# Side-chain swaps in a minibinder against a nucleotidyltransferase domain

The target is a nucleotidyltransferase domain-containing protein from the Terrabacteria group.

Target sequence: MFYPPTDLSGLVARLRSELTELRAVLPVTQAVLFGSWARGRATAFSDIDVLIVYSDPPRPDAYALAKRGFALRGIEPHVYAESETVGLEATLARMTKDSVNLFDASWPVKEHQ

Starting binder: MNEEFFRRFRELMDRFLRNPGAGSEYEFRRAGLELRRSYDLSDDEVFEFYKRYMGYLREFRRRLAQ

In silico complex, binder last:
Amino acid sequence: MFYPPTDLSGLVARLRSELTELRAVLPVTQAVLFGSWARGRATAFSDIDVLIVYSDPPRPDAYALAKRGFALRGIEPHVYAESETVGLEATLARMTKDSVNLFDASWPVKEHQ
Amino acid sequence: MNEEFFRRFRELMDRFLRNPGAGSEYEFRRAGLELRRSYDLSDDEVFEFYKRYMGYLREFRRRLAQ
């Protein structure tokens, strides 16, 4: 387990690296950093809030995969299949208004997929 | 605010929290999201639901990790 970097740029770089590994086992279609870190208000003890959306169907193990996939201490993943977000779109948009995008479809999947 | 929905939601989540070993994280999430879908809630009500739902989910995950 690693402590988060002290600045946003370092945190984002680390999260993107770890997301690449997660994409090998979960078909992620969206990922954003939100909350206090994204707004520049985080302390050393702030949760690192990450929204992760993946392609259907819903998987019982999705949260466990995401939680284990991040080595950083304090990650709080919000993990949903696309169908699970139906009816939550306005709410999720409000929550992630000042987010940092972590997803880049051009990045390779770790297993040479 | 839809009082019936929020009463039923609290009762449902409390049942999971009282005996977390009897359920799973997936079952907890599915139960909460399915109950929300069974009501025609406004956007403000869905936002309030989600805030409460996240609080319950974090607590349930914490109790499961015990």

All structures and effects on binding described here come from computation, not experiment.

## Y26→H/D43→W/F47→W

If Y26→H/D43→W/F47→W is made, binding is likely to be far poorer. In the parent, here the starting binder, Y26 on helix 2 lies against the target's R59 and P60. On helix 3, D43 grazes target A90 and T91, while F47 rests on T91 and R94. The mutant has no reliable pose. Two tryptophans may crowd this target helix, but no swap is tested alone.

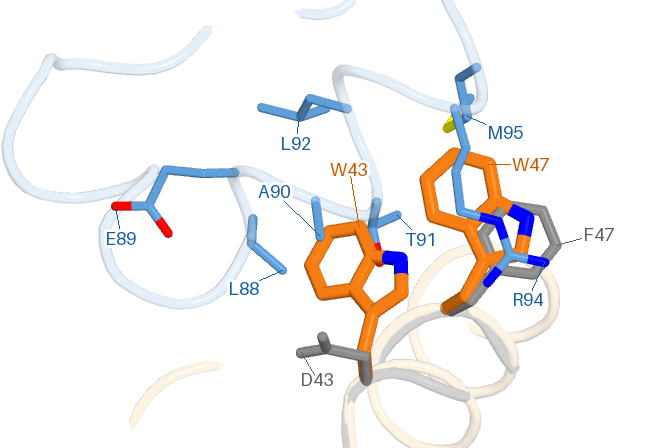
F47→W and D43→W on the parent's pose near target A90, T91 and R94, with old side chains gray, new ones orange and target residues blue. The close-ups each come from a single predicted structure, whose polar contacts are dashed; the text follows the consensus of the predictions, so the two can differ.

## R36→Y/F47→L/R58→Y

Once R36→Y/F47→L/R58→Y is introduced, the binder is predicted to become much weaker. The parent's R36 hydrogen-bonds to the backbone of target V86, and its R58 forms salt bridges with target D47 and D49. The mutant gives up both charges and the F47 ring, and its placement becomes uncertain. Any of these losses could contribute.

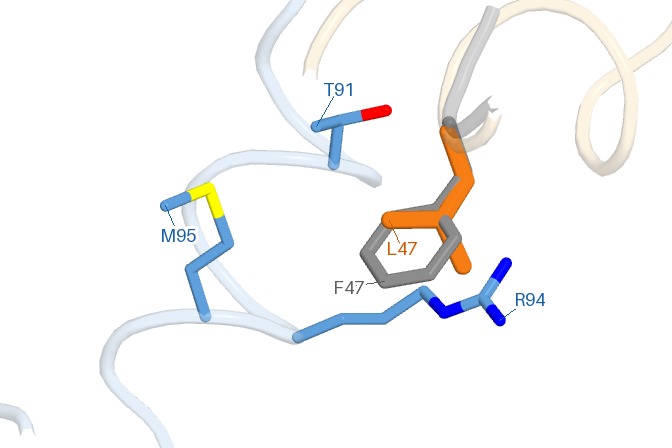
F47→L, laid onto the parent's pose, beside target T91, R94 and M95.

## R29→E/Y53→R

With R29→E/Y53→R applied, binding is presumably sharply reduced. Binder R29, on helix 2, pairs with target E84, whereas binder Y53, on helix 3, only brushes target Y80. No dependable complex emerges. Replacing a salt bridge with two facing negative charges is a plausible cause, though the new arginine may also matter.

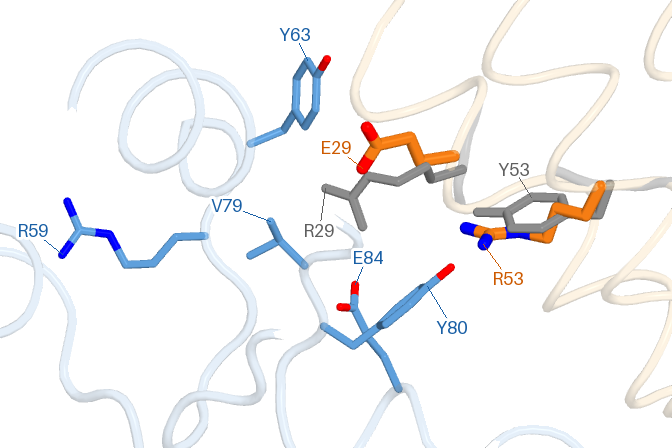
R29→E and Y53→R, laid onto the parent's pose, near target Y80 and E84.

## E25→P/R36→D/R61→E

The E25→P/R36→D/R61→E mutant is expected to bind far less tightly than the parent. Binder E25 and R61 both touch target Y63, and R61 also pairs with target E76. The mutant cannot be placed with confidence. Proline may distort helix 2, aspartate cannot donate R36's hydrogen bond, and glutamate at 61 could repel E76.

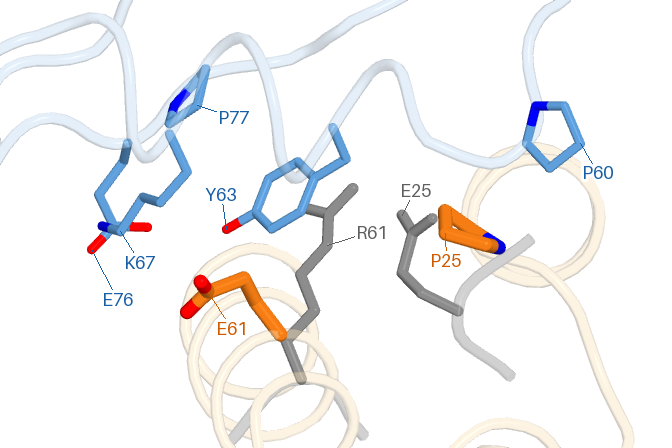
R61→E and E25→P near target P60, Y63 and E76.

## R29→K/R58→K

For R29→K/R58→K, the binding outlook is likely positive. Binder K29 keeps the salt bridge to target E84, adds a hydrogen bond to the backbone of target V79, and packs against Y80 and E84. Binder K58 still pairs with target D47 but lets go of D49. The contacts suggest that the slimmer lysine fits better at 29, although the swaps are not separated. This mutant becomes the parent.

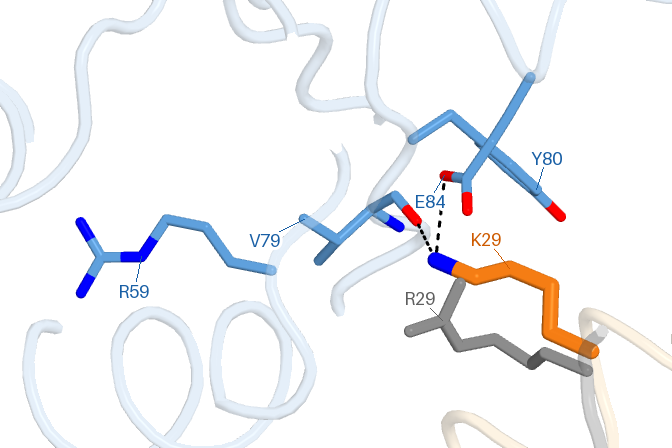
R29→K among target R59, V79, Y80 and E84.

## R30→Q/Y53→L

Compared with the parent, R30→Q/Y53→L is predicted to preserve affinity. Binder R30 has no lasting contact, while Q30 hydrogen-bonds to target E84. Leucine at 53 skims target Y80, as tyrosine does. Elsewhere, binder Y50 gains a hydrogen bond to target H78, but K29 stops packing on target E84 and R61 loses a bond to the target's P77 backbone. Gains and losses seem to cancel, and the parent stays.

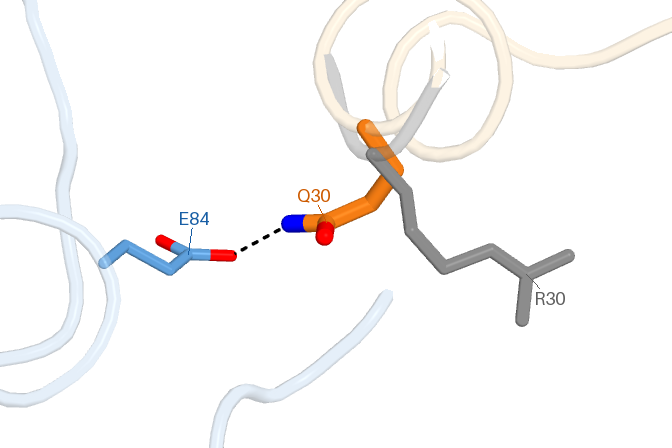
R30→Q beside target E84.

## L33→F/Y50→I

If L33→F/Y50→I is made, binding is likely to be much poorer. Binder L33 leans on target E84. Binder Y50 reaches from helix 3 into a largely hydrophobic patch of target Y80, L88, T91, L92 and M95, and hydrogen-bonds to Y80. The mutant finds no convincing pose. Isoleucine lacks tyrosine's reach and hydroxyl, and phenylalanine may be too bulky at 33.

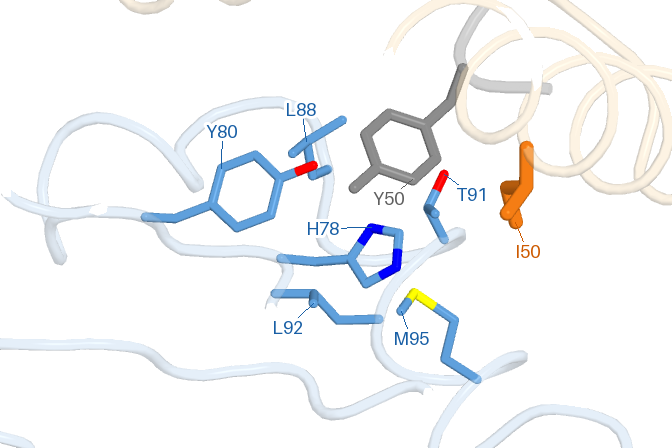
Y50→I amid target H78, Y80, L88, T91, L92 and M95.

## K29→E/F47→Y

Once K29→E/F47→Y is introduced, the binder is expected to become far weaker. Glutamate at 29 can neither pair with target E84 nor donate a hydrogen bond to the V79 backbone. Tyrosine adds a hydroxyl where binder F47 sits against target T91, R94 and M95. The pose is unreliable, and since both positions have featured in earlier large predicted losses, neither can be singled out.

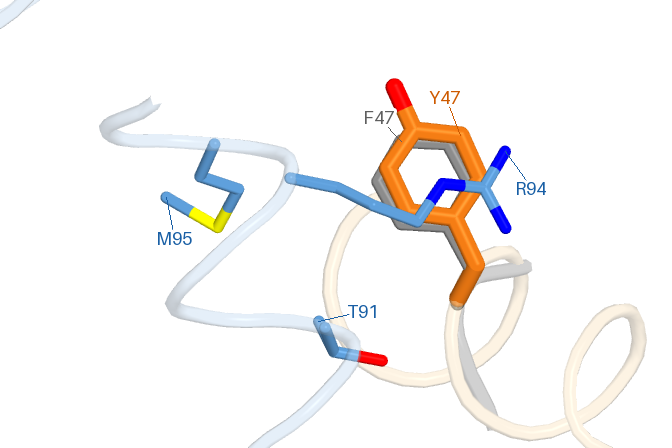
F47→Y, laid onto the parent's pose, against target T91, R94 and M95.

## E25→W/F49→E/Y53→F

With E25→W/F49→E/Y53→F applied, binding is presumably greatly reduced. In the parent, E25 lies on target Y63, while F49 and Y53 only graze target L88 and Y80, respectively. Such modest contacts do not explain why the mutant lacks a credible pose. A charge in place of F49 might disturb the binder's own packing.

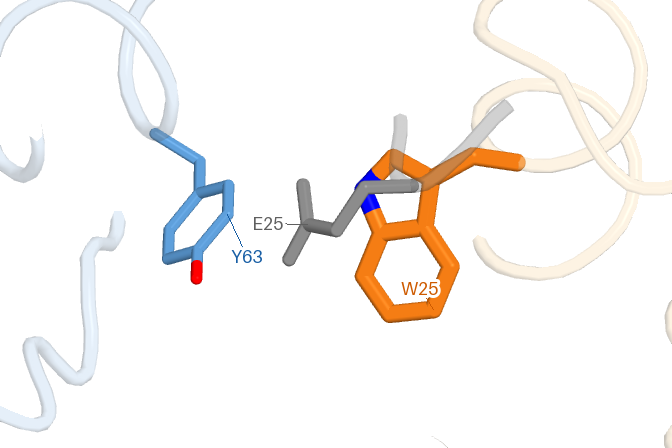
E25→W, laid onto the parent's pose, next to target Y63.

## Y53→F/R61→F

The Y53→F/R61→F mutant is predicted to bind much less tightly than the parent. Binder R61 packs on target Y63, pairs with E76 and hydrogen-bonds to the P77 backbone. Phenylalanine can make neither polar link, which may be why no firm pose appears. However, Y53→F is also present in the previous mutant and cannot be assumed harmless.

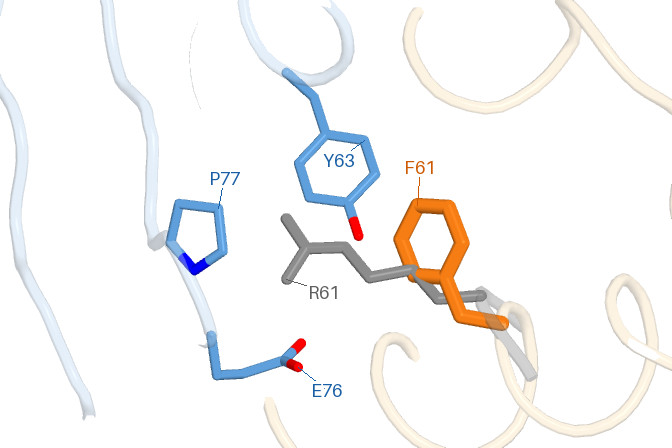
R61→F, laid onto the parent's pose, near target Y63, E76 and P77.

## Y26→F/Y53→L/M54→E

For Y26→F/Y53→L/M54→E, the binding outlook is likely strongly positive. Binder F26 covers the target's P58–P60 loop just as tyrosine does, and L53 now packs properly on target Y80. Where M54 touches target H78 and M95, E54 lies against H78 and Y80 and hydrogen-bonds to Y80.

Binder Y50 moves its hydrogen bond from target Y80 to H78, on which it also packs, and F49 settles on target L88. Binder E25 loosens from target Y63, and R61 loses its bond to the P77 backbone. A closer fit around the target's H78–Y80 strand may explain the gain. Y53→L brought no predicted benefit alongside R30→Q, so it may depend on its partners here. All three swaps pass into the new parent.

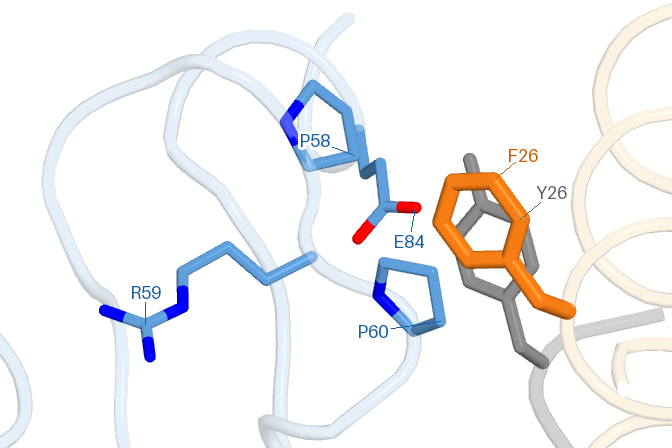
Y26→F against target P58, R59 and P60.

## L33→F/Y50→K

Compared with the parent, L33→F/Y50→K is predicted to reduce affinity severely. Lysine puts a charge where the binder's Y50 ring meets target H78, Y80, T91, L92 and M95, and no trustworthy pose results. Burying that charge is probably costly. Still, both swaps at 50 come with L33→F, which could share the blame.

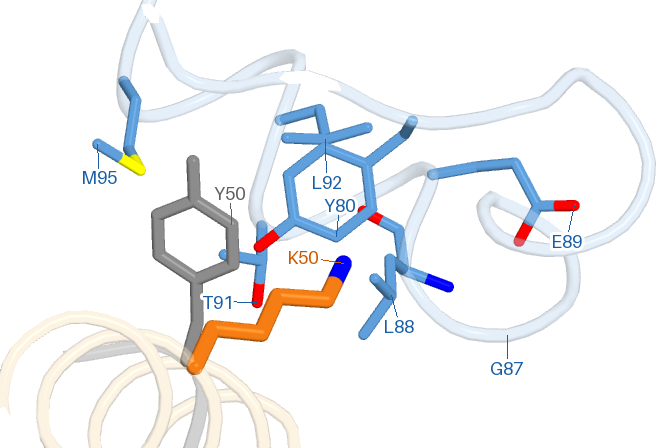
Y50→K, laid onto the parent's pose, among target Y80, L88, T91, L92 and M95.

## F26→D/K58→E

If F26→D/K58→E is made, binding is likely to be far poorer. Binder F26 spans target P58, R59 and P60, but D26 reaches only P60. Binder K58 by now only brushes target D47 and E76, and E58 holds no steady contact. The binder shifts, and its Y50 loses hold of target H78. Losing the ring probably loosens the fit, and E58 may be repelled by the nearby acids.

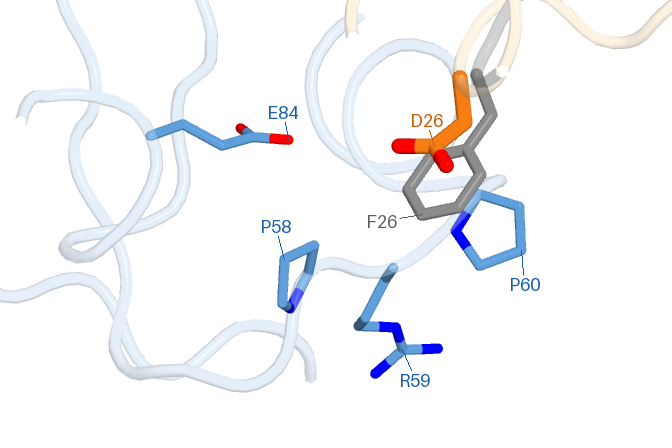
F26→D beside target P58, R59 and P60.

## E25→D/K58→F

Once E25→D/K58→F is introduced, the binder is predicted to be neither tighter nor weaker. Aspartate at 25 grazes target Y63, as glutamate does. Binder F58 trades lysine's faint contacts for packing on target E76, which suggests that a positive charge is dispensable here. The parent is retained.

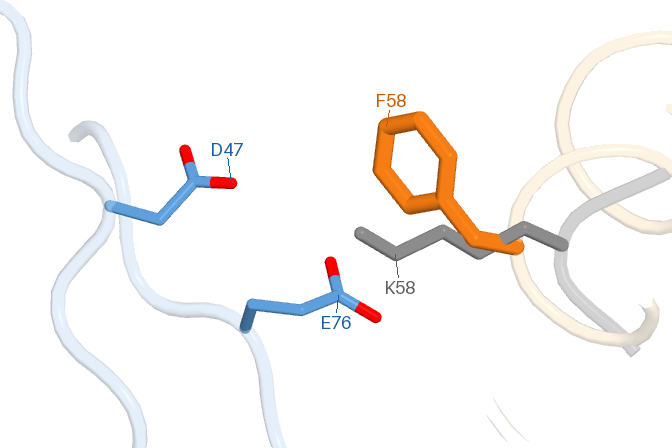
K58→F near target D47 and E76.

## E25→D/R36→F/V46→T

With E25→D/R36→F/V46→T applied, binding is presumably maintained. Binder D25 drifts from target Y63, and T46, like valine, only skims target G87, L88 and T91. Binder F36 loses arginine's hydrogen bond to the target's V86 backbone but packs on G87 and L88. Meanwhile, binder R37 gains hydrogen bonds to the backbone of target S83 and E84, perhaps compensating. These swaps are not carried forward.

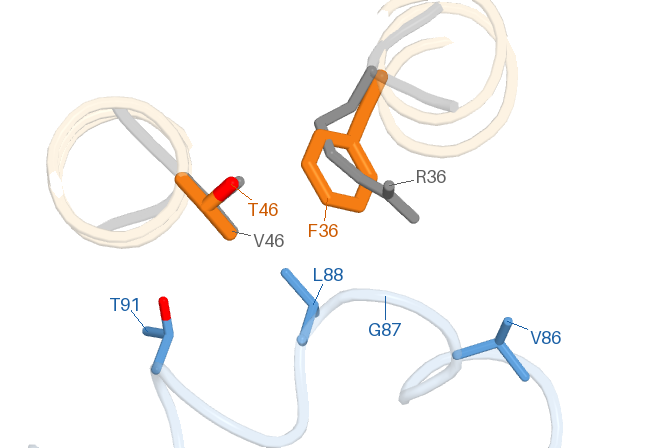
R36→F and V46→T near target V86, G87, L88 and T91.

## F26→W/K29→R

The F26→W/K29→R mutant is expected to bind as tightly as the parent. Binder W26 covers the same target loop, P58–P60. Binder R29 reproduces lysine's contacts with target V79, Y80 and E84, so lysine's earlier apparent advantage may depend on context. The parent stays.

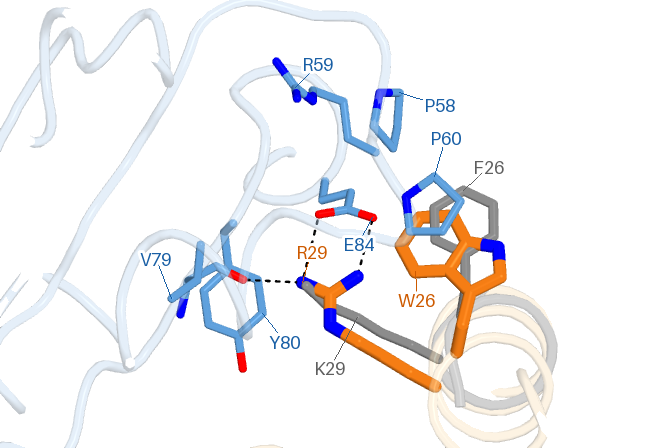
F26→W and K29→R with target P58, R59, P60, V79, Y80 and E84.

## What the target wants from a binder

The best design carries Y26→F/R29→K/Y53→L/M54→E/R58→K. It has a confidently modelled interface and is predicted to bind far better than the starting binder.

Final binder: MNEEFFRRFRELMDRFLRNPGAGSEFEFKRAGLELRRSYDLSDDEVFEFYKRLEGYLKEFRRRLAQ

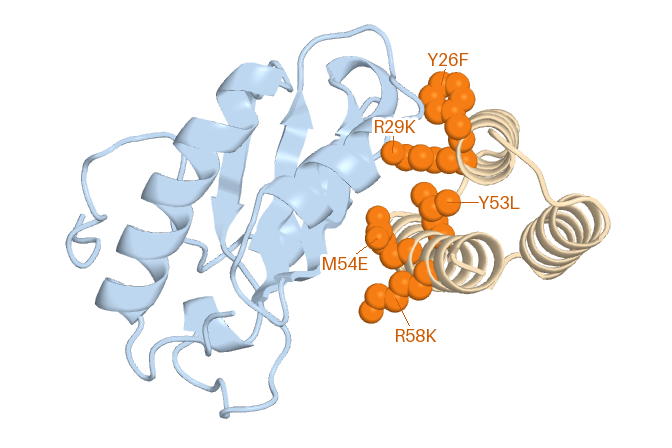
The final complex, with the target pale blue, the binder pale orange and the side chains that differ from the start as orange spheres.

On binder helix 2, the predictions favor an aromatic ring at 26, over the target's P58–P60 loop, and lysine or arginine at 29, facing target E84 and the V79 backbone. L33 is best kept, while position 36 can take arginine or, in the combination tried, phenylalanine.

On helix 3, they favor F47 against target T91, R94 and M95, and Y50 between the target's H78–Y80 strand and that same helix. L53 and E54 together complete the fit around target Y80. Binder D44 pairs with target R94, though it is never varied, and F49 and R61 rest on target L88 and Y63. Binder positions 25, 30, 46 and 58 tolerate some change.

The predictions argue against acids at binder positions 26, 29, 36, 49, 58 and 61, proline or tryptophan at 25, arginine or phenylalanine at 53, and replacing F47, Y50 or R61. Every mutant carries several swaps, so these warnings rest on combinations and do not establish the effect of any one alone.